The target is the SF3 helicase domain of the putative P4-specific DNA primase from Enterobacteria phage P4.

Target sequence: EKRDVILAALFMVLANRYDWQLFLEVTGPGGSGKSIMAEIATLLAGEDNATSATIETLESPRERAALTGFSLIRLPDQEKWSGDGAGLKAITGGDAVSVDPKYRDAYSTHIPAVILAVNNNPMRFTDRSGGVSRRRVIIHFPEQIAPQERDPQL

Starting nanobody (VHH), numbered sequentially along the chain: QVQLVESGGGLVQPGGSLRLSCAASGFTISDDLMIWVRQAPGKGPEWIAYIKGSGIRVRDDSTKGRFTISRDNAKNTLYLQMTSLKPEDTALYYCARISLDPGLFLYRGPGTQVTVSS

The two are predicted to dock like this:
Amino acid sequence: EKRDVILAALFMVLANRYDWQLFLEVTGPGGSGKSIMAEIATLLAGEDNATSATIETLESPRERAALTGFSLIRLPDQEKWSGDGAGLKAITGGDAVSVDPKYRDAYSTHIPAVILAVNNNPMRFTDRSGGVSRRRVIIHFPEQIAPQERDPQL
Amino acid sequence: QVQLVESGGGLVQPGGSLRLSCAASGFTISDDLMIWVRQAPGKGPEWIAYIKGSGIRVRDDSTKGRFTISRDNAKNTLYLQMTSLKPEDTALYYCARISLDPGLFLYRGPGTQVTVSS
């Protein structure tokens, strides 16, 4: 049931279950529940433990070096990106990835974070191995009818 | 329509106890995921405990067994019992409701201030 998937995803963030080797993607039109899902996820991870990045950041040893201190990585508005997602697959799959921080020697490490992509439409991957599809959990939020607007006060 | 109102905060000495209440209206508290959250000055919000149905979780790394969440379904009220309070527990405490039906919504109350100081 969709409610069970949403609750499991929220638990994954709360318990930092990066060991499930899945990444989350929430989709839907503007004004849908996808923004609320991202807000709740940030609350559950703790705002200081969450950061935003691009999927290009995950693919770059230099840029992803900055992500090693977070338990939640949000990827907003990545639907126009296209590629095989090798860095995303490696990080999600629990592989050590190279990082090349500025002014430090390069090294390999794990990035123990839950990844949450937030897009209007699903990202397109060129990967044909099944490696992305096995790791990808898509939660679609159709347009929500908001609760009746509170009485106008001003 | 949905309203959450916290109470029970205040100034307390280290080692003291407080019980926070979150009175809910416009929905049945036992049906939804309810969360206590705190926000200390200059810091982001931090969840403390949640309850959904019979499932309870308290954040042990920051509360160290000193906090207990409960609810009274007849009064439609959520509680946070805090004991052995420390200065680092000083924060605005609020309850939040995560609704999954008919859609995903987050509601929160205005909060109640807890200040732990000698």

Every structure and effect described here is a computed prediction, not a measurement.

## Design 1: Lys52Tyr

Set against the starting nanobody, Lys52Tyr is predicted to bind better. In CDR2, Lys52 rests against target Leu7. Tyrosine keeps that contact and adds a hydrogen bond to target Arg3, and a neutral ring probably suits these neighbours better than a positive charge. This design becomes the template, the best so far and the base for further replacements.

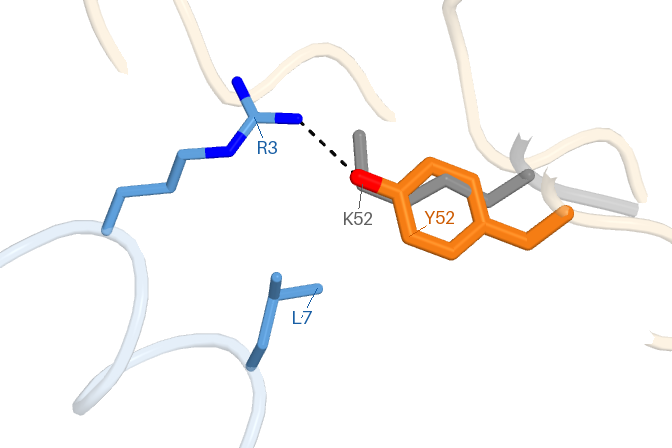
Lys52Tyr, with the old side chain in gray, the new one in orange and target Arg3 and Leu7 in blue. Throughout, dashed lines are the polar contacts of just the one model drawn; the description keeps to bonds found in a majority of the models.

## Design 2: Asp101Glu+Phe105Tyr

With Asp101Glu+Phe105Tyr in place, predicted binding is slightly worse. Either acid at CDR3 position 101 only grazes target Arg3. Phe105 lies against target Arg150, while Tyr105 also reaches Ile145, Glu149 and Pro152 and hydrogen-bonds to the nearby target backbone. Binder Tyr52 loses its bond to Arg3, however, which may offset those gains. The template stays.

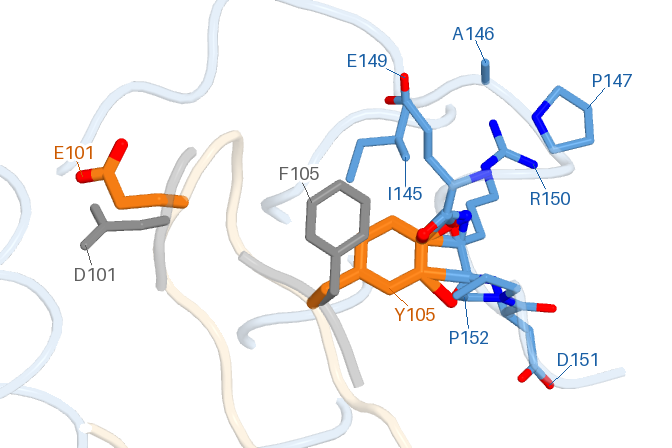
Asp101Glu+Phe105Tyr, with target residues including Ile145, Glu149, Arg150 and Pro152.

## Design 3: Asp31Asn+Arg57Gly

With Asp31Asn+Arg57Gly, the binder is predicted to hold the target more firmly. CDR1 residue 31 only brushes target Arg3 before and after, and CDR2 residue 57 makes no lasting contact in either form. Binder Leu106 gains packing against target Leu43, but the contacts at the replaced positions do not explain the improvement. Both replacements enter the template.

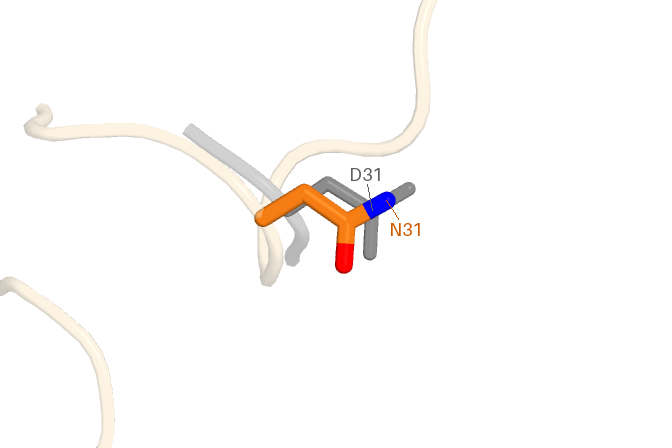
Asp31Asn, with no target residue near enough to draw.

## Design 4: Thr28Asn+Gly53Glu

Compared with the template, Thr28Asn+Gly53Glu shows about the same predicted binding. Neither position 28 in CDR1 nor 53 in CDR2 engages the target, before or after. A new hydrogen bond from binder Arg59 to the backbone of target Leu44 brings no evident benefit, and the pair is not kept.

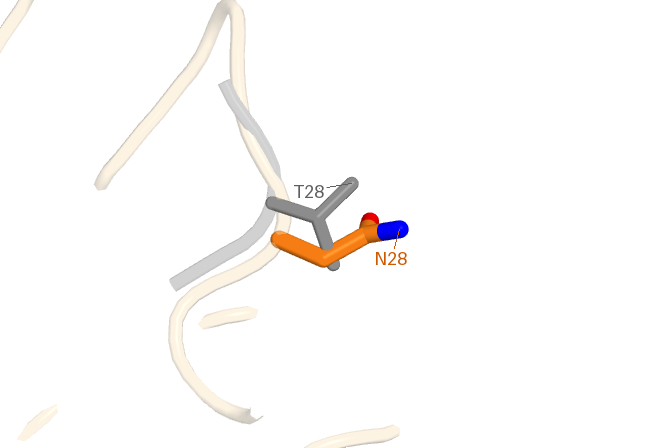
Thr28Asn, with no target residue within drawing distance.

## Design 5: Ile35Phe+Phe105Tyr

With Ile35Phe+Phe105Tyr in place, the nanobody is expected to bind about equally well. In CDR1, Ile35 hardly reaches target Leu44, whereas phenylalanine packs against both Leu44 and Leu14. Tyr105 trades packing on target Ile145 and Glu149 for hydrogen bonds to the Ile145 backbone and Arg150. Other contacts come and go, and the template is unchanged.

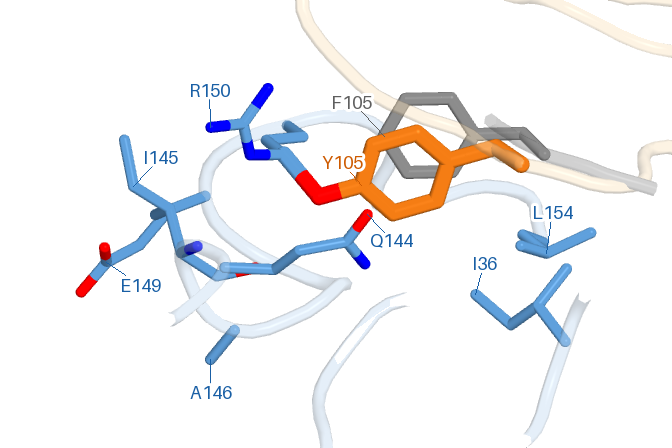
Phe105Tyr, with target residues including Ile145, Glu149 and Arg150.

## Design 6: Leu100Ile

With Leu100Ile, the modelled hold on the target is about as firm. Both isomers at this CDR3 position lie against target Arg3, Ile6 and Leu7, suggesting that this helical surface accepts either branching pattern. The template retains leucine.

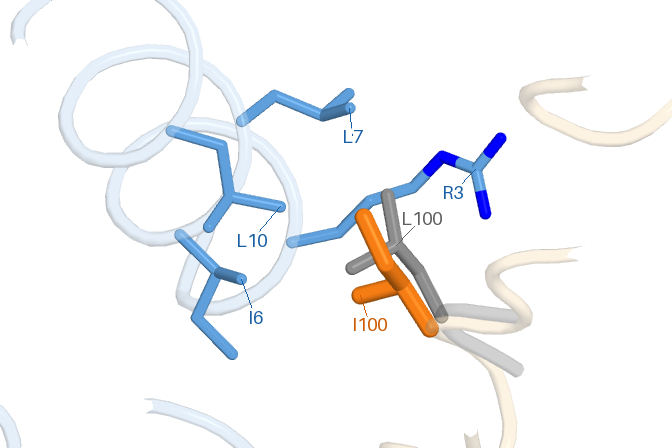
Leu100Ile beside target Arg3, Ile6, Leu7 and Leu10.

## Design 7: Phe105Gln

Set against the template, Phe105Gln is essentially indistinguishable in predicted binding. The ring's packing on target Ile145 and Glu149 gives way to a hydrogen bond with the Glu149 backbone and contact with target Leu154. An aromatic side chain therefore seems dispensable here. The replacement is not carried forward.

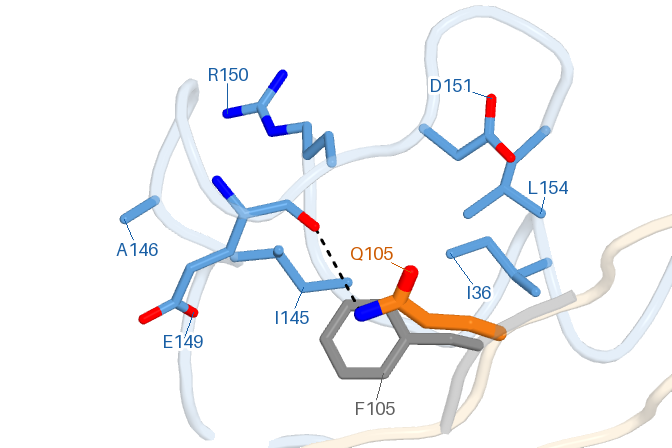
Phe105Gln, with target residues including Ile145, Glu149 and Leu154.

## Design 8: Val58Tyr+Phe105Gly

With Val58Tyr+Phe105Gly in place, predicted binding is slightly better. CDR2 residue 58 has no stable contact in either form. Gly105 gives up the ring's packing and only skims target Ile36, Ile40 and Glu149, while binder Asp101 gains a salt bridge to target Arg3. Glycine may let CDR3 settle differently, though neither replacement can be credited alone. Both join the template.

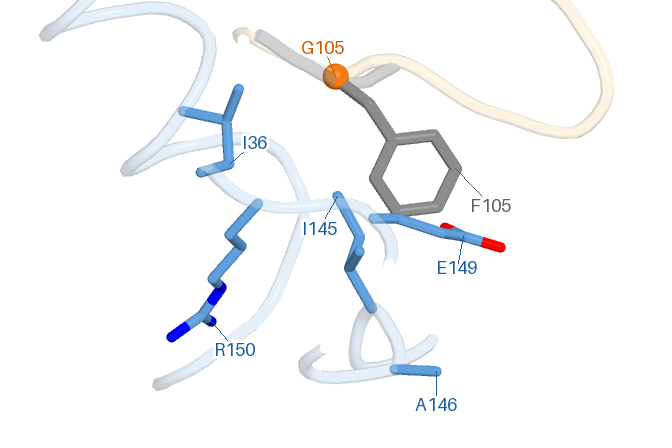
Phe105Gly, with target residues including Ile36, Ile145 and Glu149.

## Design 9: Tyr50Trp

With Tyr50Trp, the binder is predicted to hold the target less firmly. Either ring at this CDR2 position meets target Phe11 and Leu14. Elsewhere, binder Arg108 gains a salt bridge to target Glu39, and binder Tyr107 loses packing on target Glu149. The bulkier indole may fit less comfortably, although the contacts give no clear cause. Tyr50 stays.

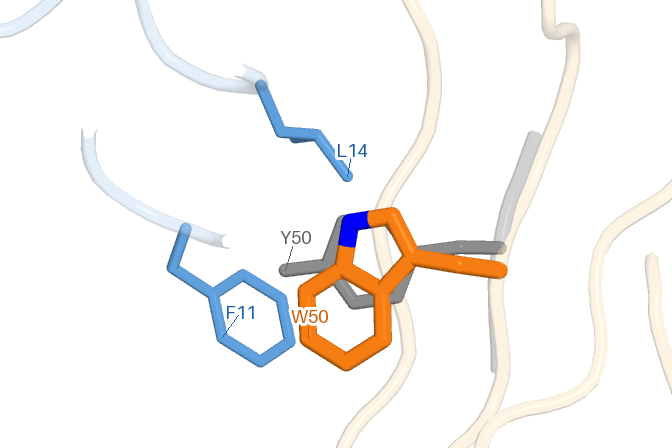
Tyr50Trp beside target Phe11 and Leu14.

## Design 10: Ile98Trp+Leu100Glu

Against the template, Ile98Trp+Leu100Glu is far inferior in predicted binding and is set aside. In the template's CDR3, Ile98 contacts target Ile40, and Leu100 contacts target Arg3 and Leu7. The variant cannot be placed reliably, so its contacts are unknown. Excess bulk at 98, a charge against nonpolar surface at 100, or both could be responsible.

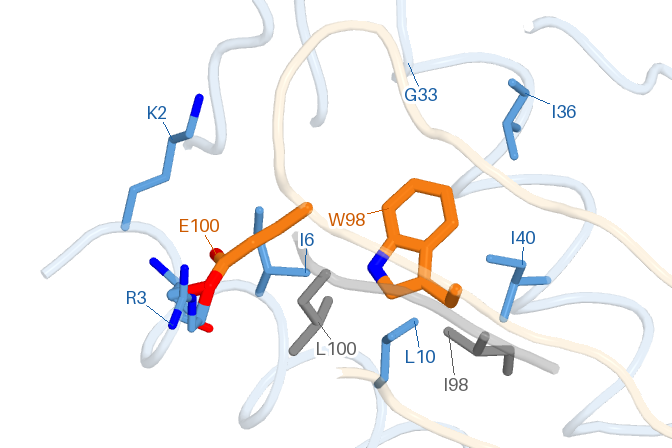
Ile98Trp+Leu100Glu, with target residues including Arg3, Ile6, Leu10 and Ile40.

## Design 11: Tyr52Gln+Leu104Trp

With Tyr52Gln+Leu104Trp in place, computed binding is far worse, and no dependable arrangement of the complex emerges. The template, which is retained, has Tyr52 against target Arg3 and Leu7, and CDR3 Leu104 among target Ile36, Met37, Ile40 and Phe141. Tryptophan may overfill that hydrophobic pocket, but losing the tyrosine could also contribute.

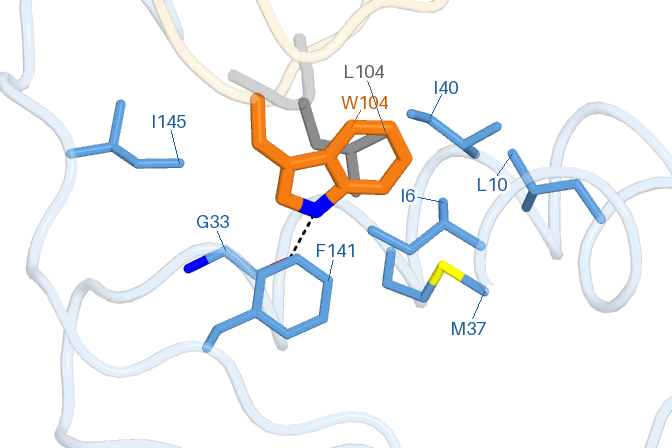
Leu104Trp, with target residues including Met37, Ile40 and Phe141.

## Design 12: Pro102Arg+Gly105Phe

With Pro102Arg+Gly105Phe, the predicted grip weakens. CDR3 residue 102 makes no steady contact either way, and the restored Phe105 leans on target Ile145 and Gln148. Among other shifts, binder Asp101 loses its salt bridge to target Arg3. Removing proline may loosen the loop, though its effect is not isolated. Neither replacement is kept.

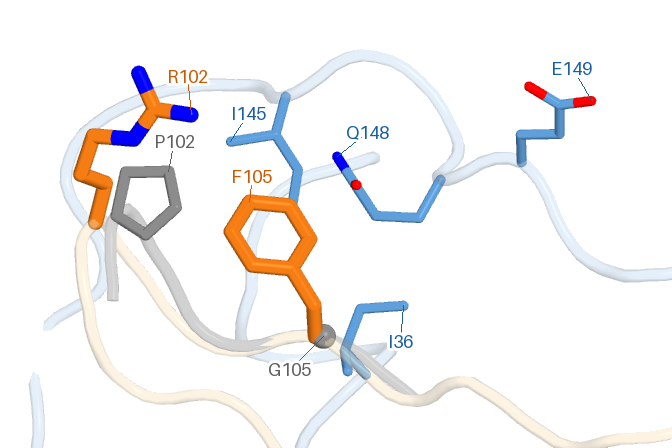
Pro102Arg+Gly105Phe, with target Ile36, Ile145, Gln148 and Glu149.

## Design 13: Tyr52Phe+Asp101Arg

Compared with the template, Tyr52Phe+Asp101Arg is predicted to bind far worse. Phe52 still touches target Leu7 but lacks the hydroxyl that bonds to target Arg3. Arg101 puts a positive charge beside that same arginine, in place of a salt bridge. Lost attraction and added repulsion probably combine, and the template stands.

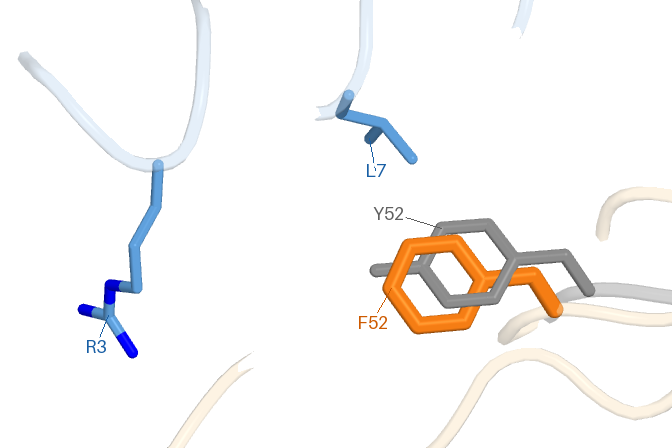
Tyr52Phe beside target Arg3 and Leu7.

## Design 14: Leu104Asn

With Leu104Asn in place, binding is expected to be far worse. Leucine nestles among target Ile36, Met37, Ile40 and Phe141, whereas the variant has no trustworthy modelled position on the target. Asparagine is similar in size but polar, so this single replacement suggests that the pocket needs a hydrophobic occupant. Leu104 is retained.

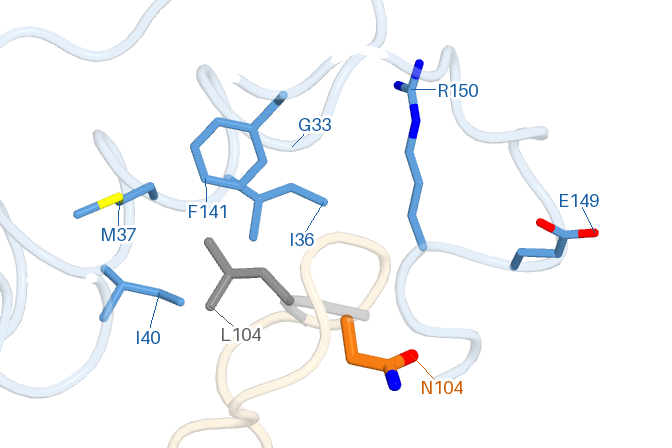
Leu104Asn, with target residues including Ile36, Met37, Ile40 and Phe141.

## Design 15: Leu100Ile

With Leu100Ile, now on the Gly105 template, the binder is predicted to hold about as firmly. Isoleucine keeps leucine's contacts with target Arg3 and Leu7 and adds Ile6, while binder Leu33 and Tyr107 lose some packing. The isomers again appear interchangeable, and leucine stays.

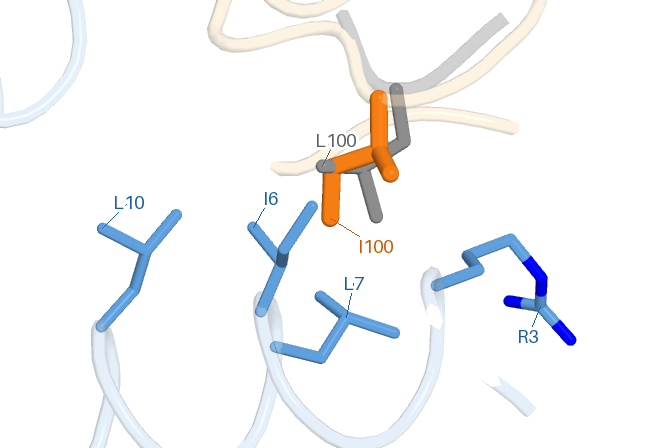
Leu100Ile with target Arg3, Ile6, Leu7 and Leu10.

## Design 16: Ser54Asp+Gly105Phe

Set against the template, Ser54Asp+Gly105Phe comes out about level in predicted binding. CDR2 residue 54 has no persistent contact before or after. Phe105 packs against target Ile36, Pro147 and Arg150, and the binder's N-terminus gains contacts, but its Asp101 salt bridge disappears. Gains and losses may cancel, and the pair is not adopted.

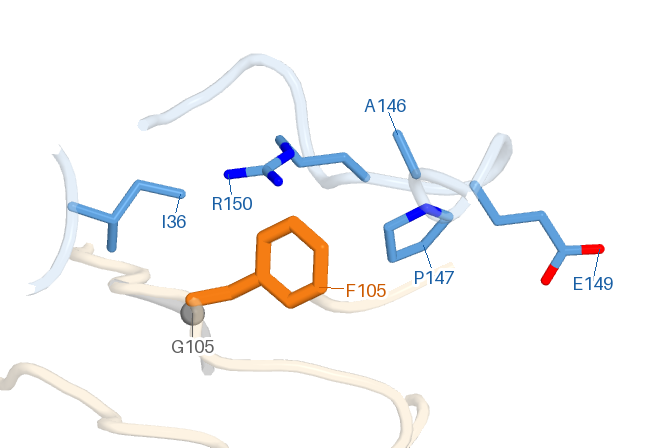
Gly105Phe, with target residues including Ile36, Pro147 and Arg150.

## Design 17: Leu106Val

With Leu106Val in place, predicted binding is far worse. In CDR3, Leu106 lies across target Glu39 and Ile40 and shares a backbone hydrogen bond with target Asp151. Valine keeps only the Ile40 contact, and binder Asp101 loses its salt bridge. The shorter, beta-branched side chain may both reach less far and shift the loop. Leu106 stays.

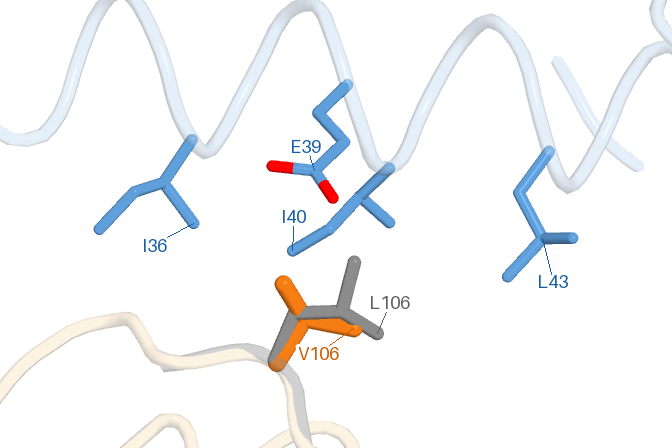
Leu106Val beside target Ile36, Glu39, Ile40 and Leu43.

## Design 18: Tyr52Phe+Gly105Phe

With Tyr52Phe+Gly105Phe, the modelled hold is less firm. Phe52 keeps target Leu7 but loses the hydrogen bond to Arg3, while Phe105 settles against target Ile145 and Glu149. Since Gly105Phe is tolerated in design 16, the missing hydroxyl is the likelier cause, although it is not tested alone. The template is unchanged.

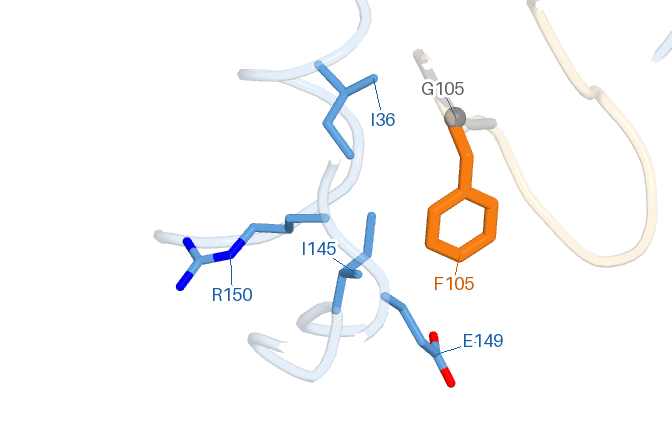
Gly105Phe with target Ile36, Ile145, Glu149 and Arg150.

## Design 19: Tyr52Asp+Asp101Gly

Against the template, Tyr52Asp+Asp101Gly is far inferior in predicted binding. Neither new residue maintains contact, so their predecessors' hydrogen bond and salt bridge to target Arg3 vanish, along with the ring's packing on target Leu7. Asp52 has a charge that suits arginine but may be too short to reach it. The pair is not kept.

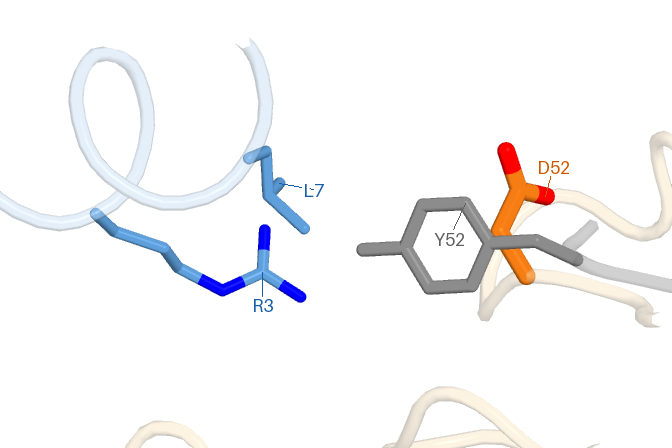
Tyr52Asp with target Arg3 and Leu7.

## What the predictions favor

The best overall is design 8, which carries Asp31Asn+Lys52Tyr+Arg57Gly+Val58Tyr+Phe105Gly. It is predicted to bind far better than the starting nanobody, and its interface is modelled with confidence.

Final sequence: QVQLVESGGGLVQPGGSLRLSCAASGFTISNDLMIWVRQAPGKGPEWIAYIYGSGIGYRDDSTKGRFTISRDNAKNTLYLQMTSLKPEDTALYYCARISLDPGLGLYRGPGTQVTVSS

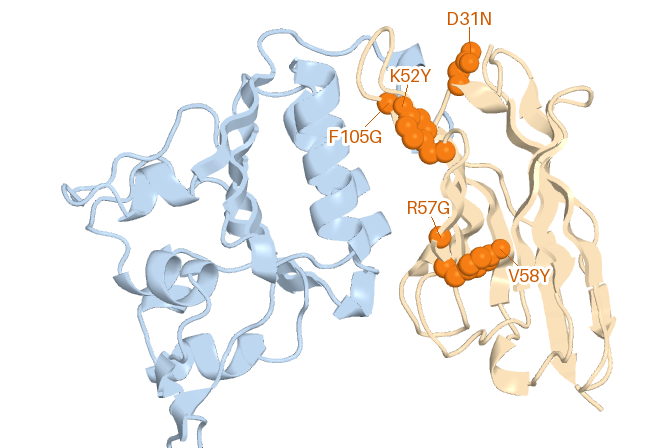
The final complex, with the target in pale blue, the binder in pale orange and side chains that differ from the start as orange spheres.

The predictions favor a binder whose CDR3 lays aliphatic side chains against the target's helices. The clearest needs are leucine at 104, among target Ile36, Met37, Ile40 and Phe141, and leucine at 106, across target Glu39 and Ile40. Binder Ile98 also meets Ile40, and position 100 accepts leucine or isoleucine. Binder Tyr50 covers target Phe11 and Leu14, and framework Val37 and Trp47, never varied here, extend the hydrophobic contact to target Leu43 and Leu44.

Around target Arg3, the favored partners are tyrosine at 52, which supplies both packing and a hydrogen bond, and aspartate at 101. Lys52Tyr is the only gain traceable to a single replacement. Position 105 is permissive, and extra contacts from it to the target's C-terminal stretch bring no clear predicted benefit.

The predictions argue against a polar residue at 104, valine at 106 and tryptophan at 50. On the evidence of paired replacements, they also disfavor added bulk at 98 or 104, an acid at 100, a positive charge at 101, arginine in place of Pro102, and loss of the tyrosine at 52.